# Refining a nanobody against a putative nickel-responsive regulator

The starting design was a 116-residue nanobody (VHH) directed at a putative nickel-responsive regulator from bacteria.

Target sequence: MSKLTRISISLEEDLQKQFDQVVEEEGYPTRSEAIKSLIRQRLVQREWIKGNLVAGAITMVFDHHVHEVANKLLSVQHDFVDVIVSTQHVHLDHHNCMETIIVKGKPRRIQRLVSELKSIKGLKHQSLVMTTTGKDIA

Starting nanobody: QVQLQESGGGLVQAGGSLRLSCVASGRISDDDDMVWFRQAPGKERKFVAAIRYEYTAYAESVKGRFTISRDNAKNTVHLQMNSLKPEDTAVYYCHSLNRRRGEKYWGKGTQVTVSS

Here is the predicted structure of the unmutated complex.
Amino acid sequence: MSKLTRISISLEEDLQKQFDQVVEEEGYPTRSEAIKSLIRQRLVQREWIKGNLVAGAITMVFDHHVHEVANKLLSVQHDFVDVIVSTQHVHLDHHNCMETIIVKGKPRRIQRLVSELKSIKGLKHQSLVMTTTGKDIA
Amino acid sequence: QVQLQESGGGLVQAGGSLRLSCVASGRISDDDDMVWFRQAPGKERKFVAAIRYEYTAYAESVKGRFTISRDNAKNTVHLQMNSLKPEDTAVYYCHSLNRRRGEKYWGKGTQVTVSS
């Protein structure tokens, strides 16, 4: 368990007022919790640049009745079996499916998977959520 | 769990055909992926073919020559390999993926050798 430490920070008055407005608007219970959140977000960013093991989620929307798209998705996913943990496939309506791929692995390998998925004609939308396995963040 | 047993490998002349089979013991759902991979000596394991419901996918190097099929009644997946080339020489692995739970199973592999 990490023990708490105290630090003091000097901020320009206008910057501190802007920060306090963000703390309130975003629902943080304290300045400390807001600062912790910022620090952790920066550490996750660093993991994606320098780290060896990260986690993420890739979400796509497409029509699964379009066999060319479905077949290409199947092919690309199995080319990257080493980083795929699990997937969820849900029907949003009769012609629209959302599929989420949970990934864990090296950042460059996952980013190559994202690039390969982007090259599939017929995907309506794709996004990547970059996160962490949590091992290197207190 | 799930155990996967491959069969049908062997030695064949270039231009010949082989049919690989993979029998699963244990529960396999229609929405699981069943996949063939291969690994040539000194190389990384590579995707060959996959089946999910009626959808199939093939590596570019095997399109038109290989066909994956599934027999759900026998809990078996087949890979029909035609027009075989020496570069198809590898250990072929059957793989199953339960996508919802992230459960992955691998067979022990079957050797395919294509002589020129």

All structures and binding outcomes here are predictions from a model, not measurements. Residues are numbered sequentially along each chain, without an antibody numbering scheme.

The nanobody sat across a target helix and the neighboring strand. Its CDR2 lay along the helix near target His67, Ala70, Asn71 and Leu74. CDR1 residues Asp33 and Val35 met target His78, while framework residues Phe37 and Phe47 covered the helix's far end. In CDR3, Arg99 and Lys104 hydrogen-bonded to the target's backbone.

Each design was compared with the baseline, meaning the best design up to that point.

## 1. G102I

The G102I variant was predicted to engage the target less strongly than the baseline did. Gly102 in CDR3 had only grazed target strand residues Val85 and Ser86, and with isoleucine the model could not place the nanobody reliably. A branched side chain may crowd this spot or restrict a backbone shape that glycine allows. The starting design remained the baseline.

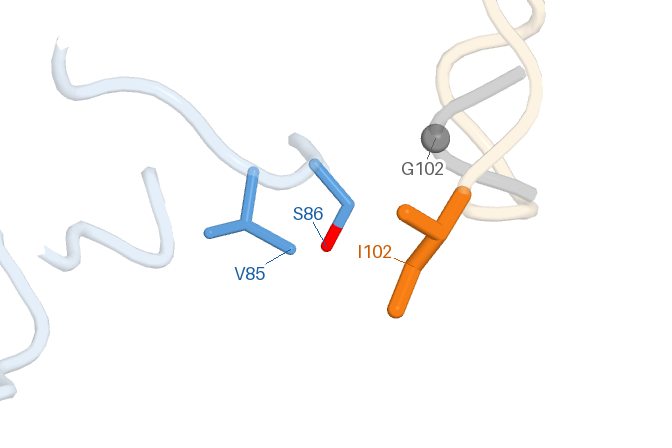
G102I is shown beside target Val85 and Ser86, with the old residue in gray, the new one in orange and the target's residues in blue. Each close-up shows one of several predicted models, with close polar atoms joined by dashes; the text goes by what most predictions agree on, which may be fewer bonds.

## 2. E54Q+Y55V+T56V

E54Q+Y55V+T56V had essentially no effect on predicted binding. In CDR2, Tyr55 had hydrogen-bonded to the backbone of target His64 and rested against His67 and Ala70; valine instead lay against target Ala70, Asn71 and Leu74. Val56 lacked Thr56's backbone hydrogen bond to target Asn71, and Gln54 lost Glu54's faint contact with target His67.

New packing, including Arg99 against target Thr87, may have offset the lost hydrogen bonds. The substitutions were not kept.

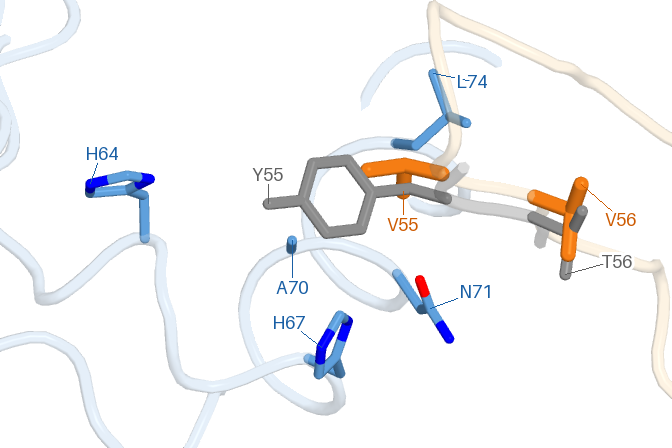
Y55V and T56V are shown with target His64, His67, Ala70, Asn71 and Leu74.

## 3. L97I

Relative to the baseline, L97I seemed in the model to favor complex formation greatly. Leu97 in CDR3 had brushed target His78, and isoleucine brushed both His78 and Val81. Elsewhere, Ala50 gained packing against target His78 and Arg99 against Thr87, while Phe47 lost contact with target Ser75 and Lys104 lost its bond to the Ile84 backbone.

These small shifts do not readily explain so large a gain, though isoleucine's preference for an extended backbone may have helped shape CDR3. L97I became the baseline.

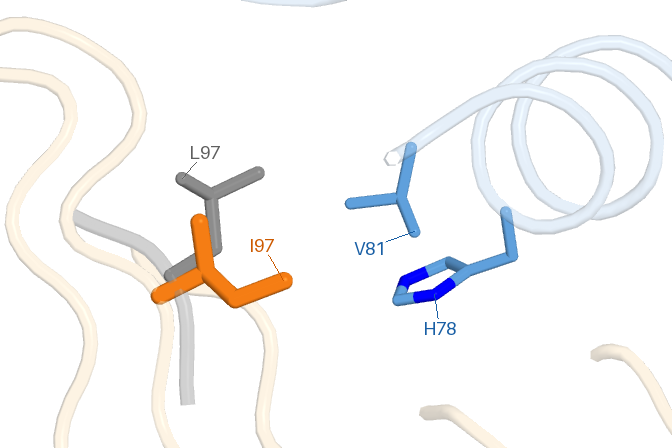
L97I is shown with target His78 and Val81.

## 4. A50M+R100T

By the model's reckoning, the A50M+R100T variant was a much weaker binder than the baseline. Ala50 in CDR2 had fitted against target Leu74 and His78, whereas Arg100 in CDR3 had only skimmed target Ser86, Thr87 and Gln88. The variant had no dependable binding pose. Methionine may be too long for the space against the helix, but its effect could not be separated from that of R100T. Both were discarded.

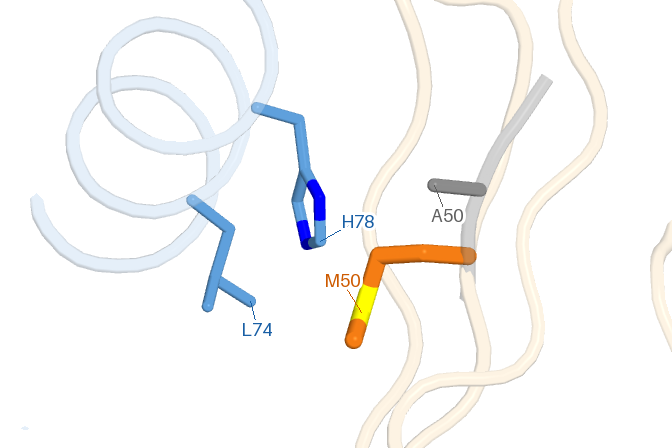
A50M is shown with target Leu74 and His78.

## 5. R52H+I97Y

Relative to the baseline, R52H+I97Y strengthened the predicted association with the target. His52 in CDR2 kept Arg52's packing against target Leu74 but gave up its hydrogen bond to Gln77. Where Ile97 had made only glancing contacts, Tyr97 lay against target His78, Ile84 and Ser86 and hydrogen-bonded to Thr87, including its backbone. Framework residues Phe37 and Phe47 also gained packing, while Ala50 lost contact with target His78.

Tyrosine's ring and hydroxyl plausibly suit a site between helix and strand that offers both packing surface and polar partners. The gain belonged to the pair, however, and both entered the baseline.

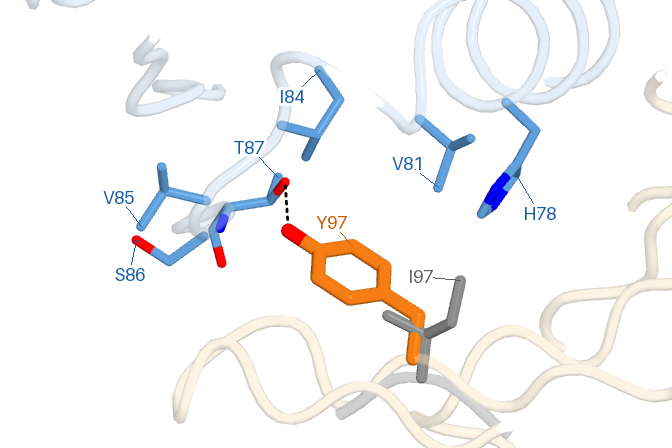
I97Y is shown with target His78, Val81 and the stretch from Ile84 to Thr87.

## 6. Y55I

The Y55I variant was predicted to engage the target about as strongly as the baseline did. Isoleucine lost Tyr55's hydrogen bond to the target His64 backbone, kept the packing against His67 and Ala70, and added contact with Asn71. This part of the helix apparently accepts an aliphatic side chain as readily as a ring. The baseline kept Tyr55.

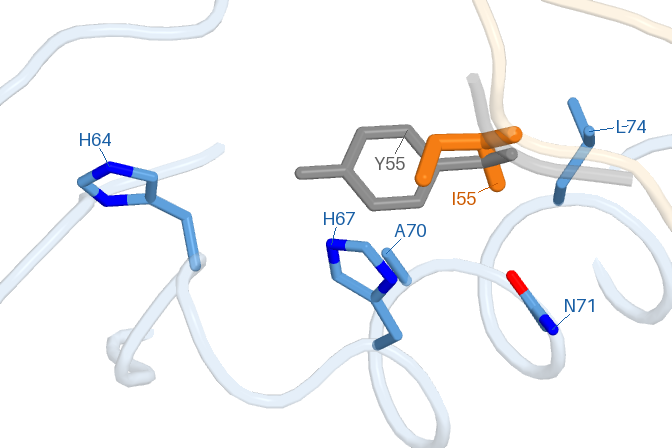
Y55I is shown with target His64, His67, Ala70, Asn71 and Leu74.

## 7. Y55F

Y55F left predicted binding about the same. Phenylalanine, which is tyrosine without the hydroxyl, still rested against target His67 and Ala70 but could not hydrogen-bond to His64. That bond therefore seemed to add little, perhaps because water can satisfy the same groups. The baseline was unchanged.

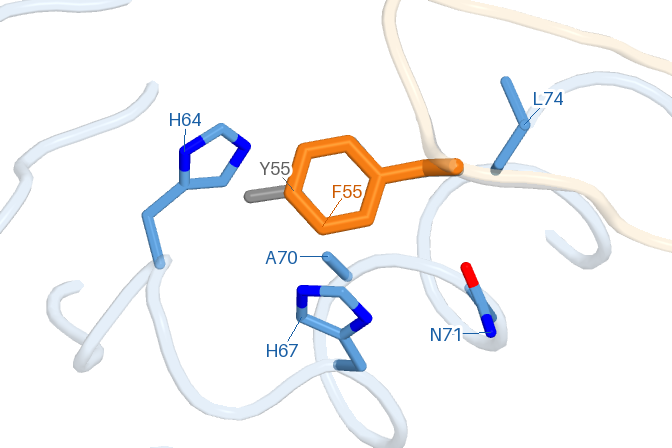
Y55F is shown with target His64, His67, Ala70, Asn71 and Leu74.

## 8. Y55S+Y58Q+Y97Q

Relative to the baseline, Y55S+Y58Q+Y97Q seemed in the model to disfavor complex formation strongly. Ser55 lost Tyr55's packing and hydrogen bond, merely grazing the target helix. Gln58 in CDR2 touched target Ser75 as lightly as Tyr58 had. Gln97 exchanged Tyr97's packing and its bonds to target Thr87 for faint contacts with His78, Val81, Ile84 and Val85.

Smaller polar side chains probably left both the helix and the strand poorly covered, although no single substitution could be blamed. None was kept.

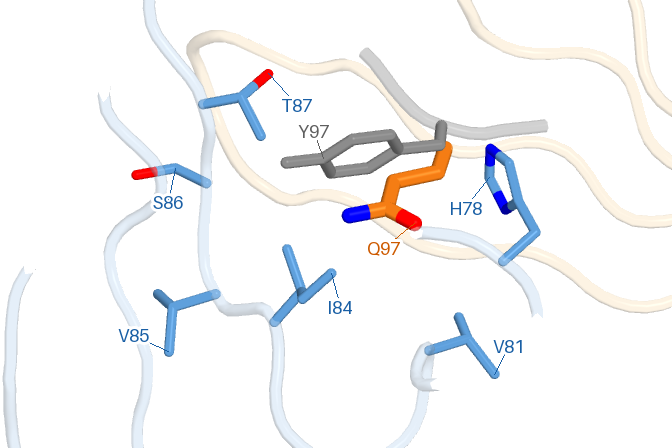
Y97Q is shown with target His78, Val81 and the stretch from Ile84 to Thr87.

## 9. D33Q+K104G

By the model's reckoning, the D33Q+K104G variant was a far weaker binder than the baseline. Asp33 had packed against and hydrogen-bonded to target His78, and Lys104 had bonded to the backbone of target Val81 and Ile84. No credible pose emerged for the variant. Glutamine is longer than aspartate and uncharged, and glycine has no side chain to stand in for lysine's, so either polar anchor may have been lost. Both original residues stayed.

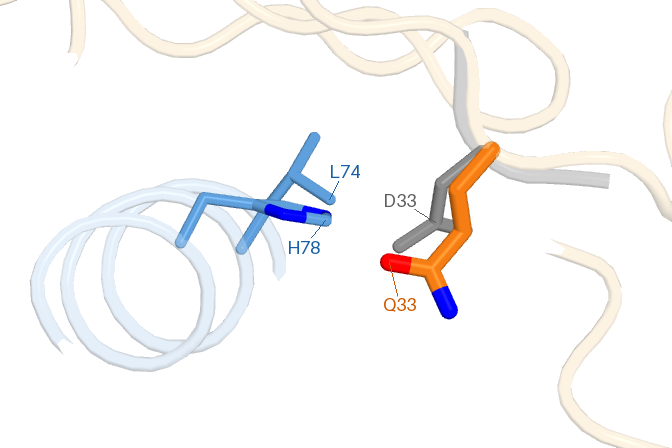
D33Q is shown with target Leu74 and His78, with the variant laid onto the earlier design's pose.

## 10. T56I

Relative to the baseline, T56I did not appreciably alter the predicted association. Ile56 kept the hydrogen bond that Thr56 had made to target Asn71. That bond came from the nanobody's main chain, which probably explains why swapping one beta-branched side chain for another mattered little. Thr56 was retained.

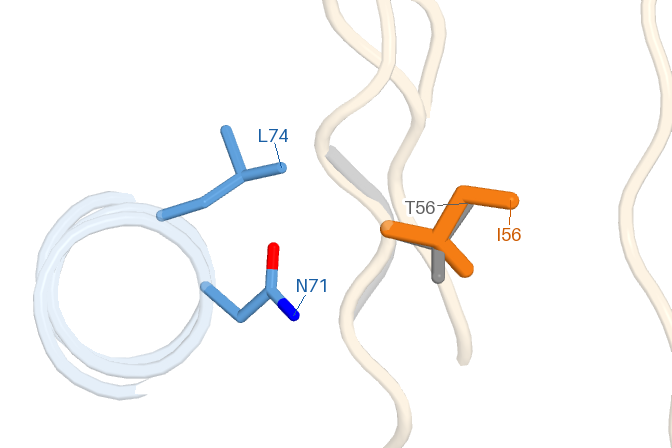
T56I is shown with target Asn71 and Leu74.

## 11. I51F+Y97D+R99Y

The I51F+Y97D+R99Y variant was predicted to engage the target far less strongly than the baseline did. Ile51 in CDR2 had only brushed target Leu74, but Tyr97 had bridged helix and strand. Arg99 had packed against target Thr87, paired with it backbone to backbone, and formed a salt bridge with the target's Glu99.

The model found no trustworthy pose for the variant. Aspartate lacks tyrosine's reach and tyrosine lacks arginine's charge, so CDR3 may have lost its hold on the strands, though I51F could also have contributed. The baseline stood.

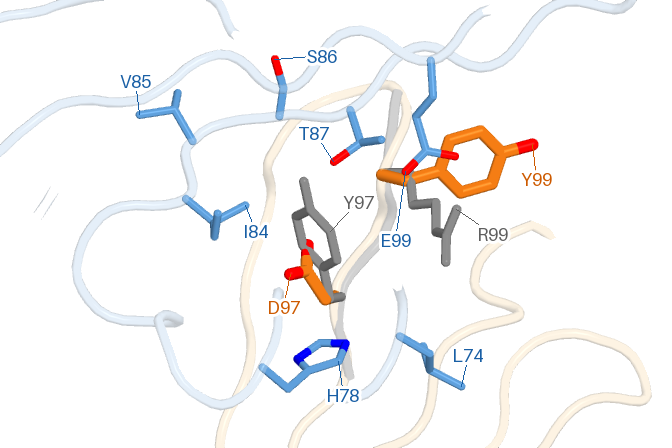
Y97D and R99Y are shown with target Leu74, His78, Ile84 to Thr87 and Glu99, with the variant laid onto the earlier design's pose.

## 12. H52Y+E54D+Y97S

H52Y+E54D+Y97S sharply weakened predicted binding. In the baseline, His52 lay against target Leu74 and Glu54 against target His67, while Tyr97 reached from target His78 to Thr87. The variant's placement was too uncertain to assign contacts. Serine keeps a hydroxyl but cannot span that distance, which is a plausible cause, although the CDR2 substitutions were not tested separately. None was carried forward.

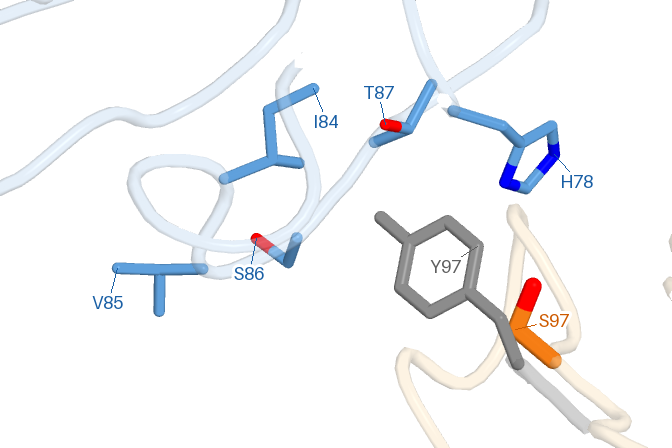
Y97S is shown with target His78 and the stretch from Ile84 to Thr87.

## 13. A57Q

Relative to the baseline, A57Q seemed in the model to disfavor complex formation heavily. Ala57 in CDR2 had nestled against target Leu74 and Ser75, and glutamine left the complex without a well-defined pose. Because this substitution was made alone, it suggested that the helix passes too close here to admit a long polar side chain. The baseline kept Ala57.

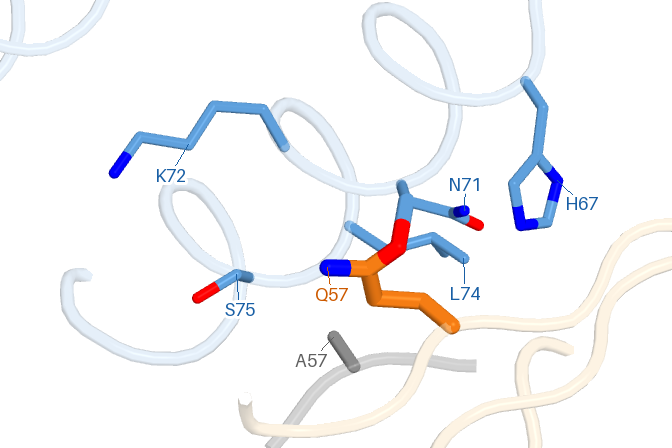
A57Q is shown with target His67, Asn71, Lys72, Leu74 and Ser75.

## 14. A57G+Y58F+R100E

By the model's reckoning, the A57G+Y58F+R100E variant was a stronger binder than the baseline. Gly57 gave up alanine's packing and only skimmed target Asn71, Leu74 and Ser75. Phe58 made a backbone hydrogen bond to target Ser75, which Tyr58 had merely grazed. Glu100, like Arg100 before it, made only light contact with the target strand.

Removing the methyl group at position 57 may have let the neighboring backbone approach the helix, consistent with the poor result for glutamine. No substitution was isolated, and all three entered the baseline together.

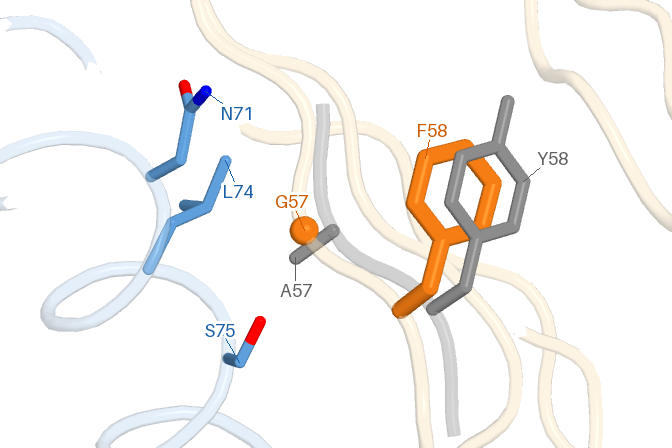
A57G and Y58F are shown with target Asn71, Leu74 and Ser75.

## 15. G102L

Relative to the baseline, G102L greatly weakened the predicted association. Leu102 packed against target Ser86, which glycine had only brushed, and Phe37 gained contact with target His78. However, Tyr97 lost its packing against target Ile84 and Ser86, along with a hydrogen bond to Thr87.

Leucine appeared to gain its contact at the expense of a more valuable neighbor. Together with G102I, this suggested that position 102 has little room for bulk. Glycine was retained.

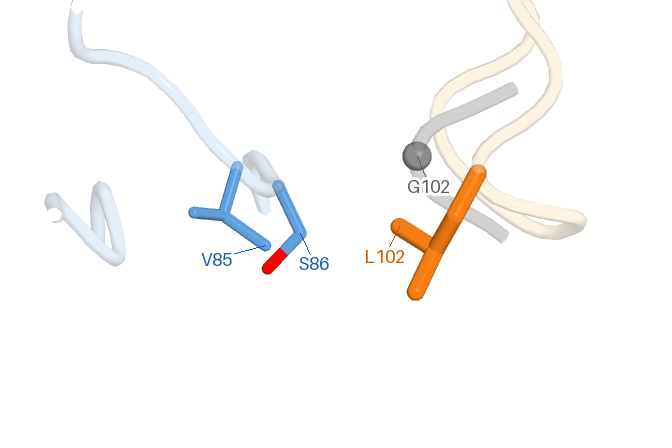
G102L is shown with target Val85 and Ser86.

## 16. Y97L

The Y97L variant was predicted to engage the target less strongly than the baseline did. Restoring the original leucine removed Tyr97's packing and its hydrogen bonding to target Thr87, leaving faint contacts with target His78, Ile84 and Val85. This single substitution supported a contribution from the tyrosine itself, probably through its reach and polar tip, which leucine lacks. Tyr97 stayed.

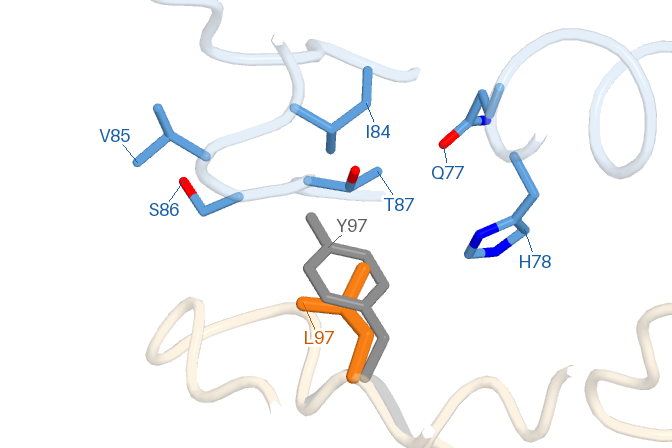
Y97L is shown with target Gln77, His78 and the stretch from Ile84 to Thr87.

## The final design

The best design overall was design 14, carrying R52H+A57G+Y58F+L97Y+R100E relative to the start. It was predicted to bind far better than the starting nanobody, with a confidently modelled interface.

Final nanobody: QVQLQESGGGLVQAGGSLRLSCVASGRISDDDDMVWFRQAPGKERKFVAAIHYEYTGFAESVKGRFTISRDNAKNTVHLQMNSLKPEDTAVYYCHSYNRERGEKYWGKGTQVTVSS

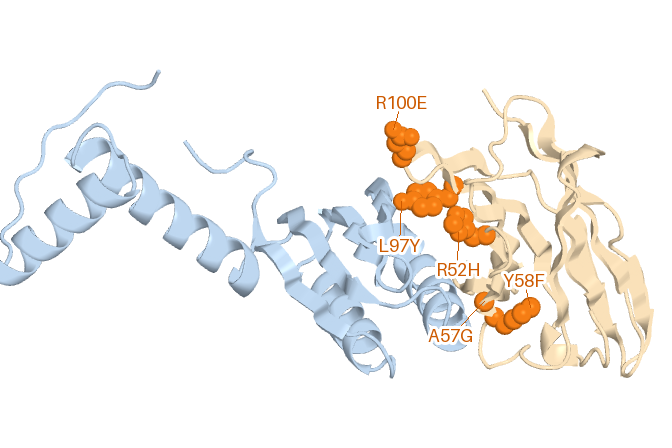
The whole final complex is shown with the target in pale blue, the nanobody in pale orange and the side chains that differ from the start as orange spheres.

## What this target wants from a binder

The predictions favor a binder that holds the helix and the adjacent strand together. Tyrosine at nanobody position 97 does this, packing against target His78 and Ile84 while hydrogen-bonding to Thr87. Around it, the modelled interface rests on Asp33 and Val35 at target His78, Phe37 and Phe47 at the helix end, and His52 at target Leu74. Arg99 supplies a positive charge opposite the target's Glu99, and Lys104 bonds to the target backbone. Asp33, Arg99 and Lys104 look worth keeping, although they were only changed in combinations.

The predictions also favor small residues where the nanobody comes close to the target: glycine or alanine at 57, glycine at 102 and probably alanine at 50. Position 55 accepts aromatic or branched hydrophobic side chains, and position 56, which bonds through its backbone, takes threonine or isoleucine equally well. The changes to avoid are added bulk at the tight positions and replacement of Tyr97 with a shorter side chain, whether polar or hydrophobic.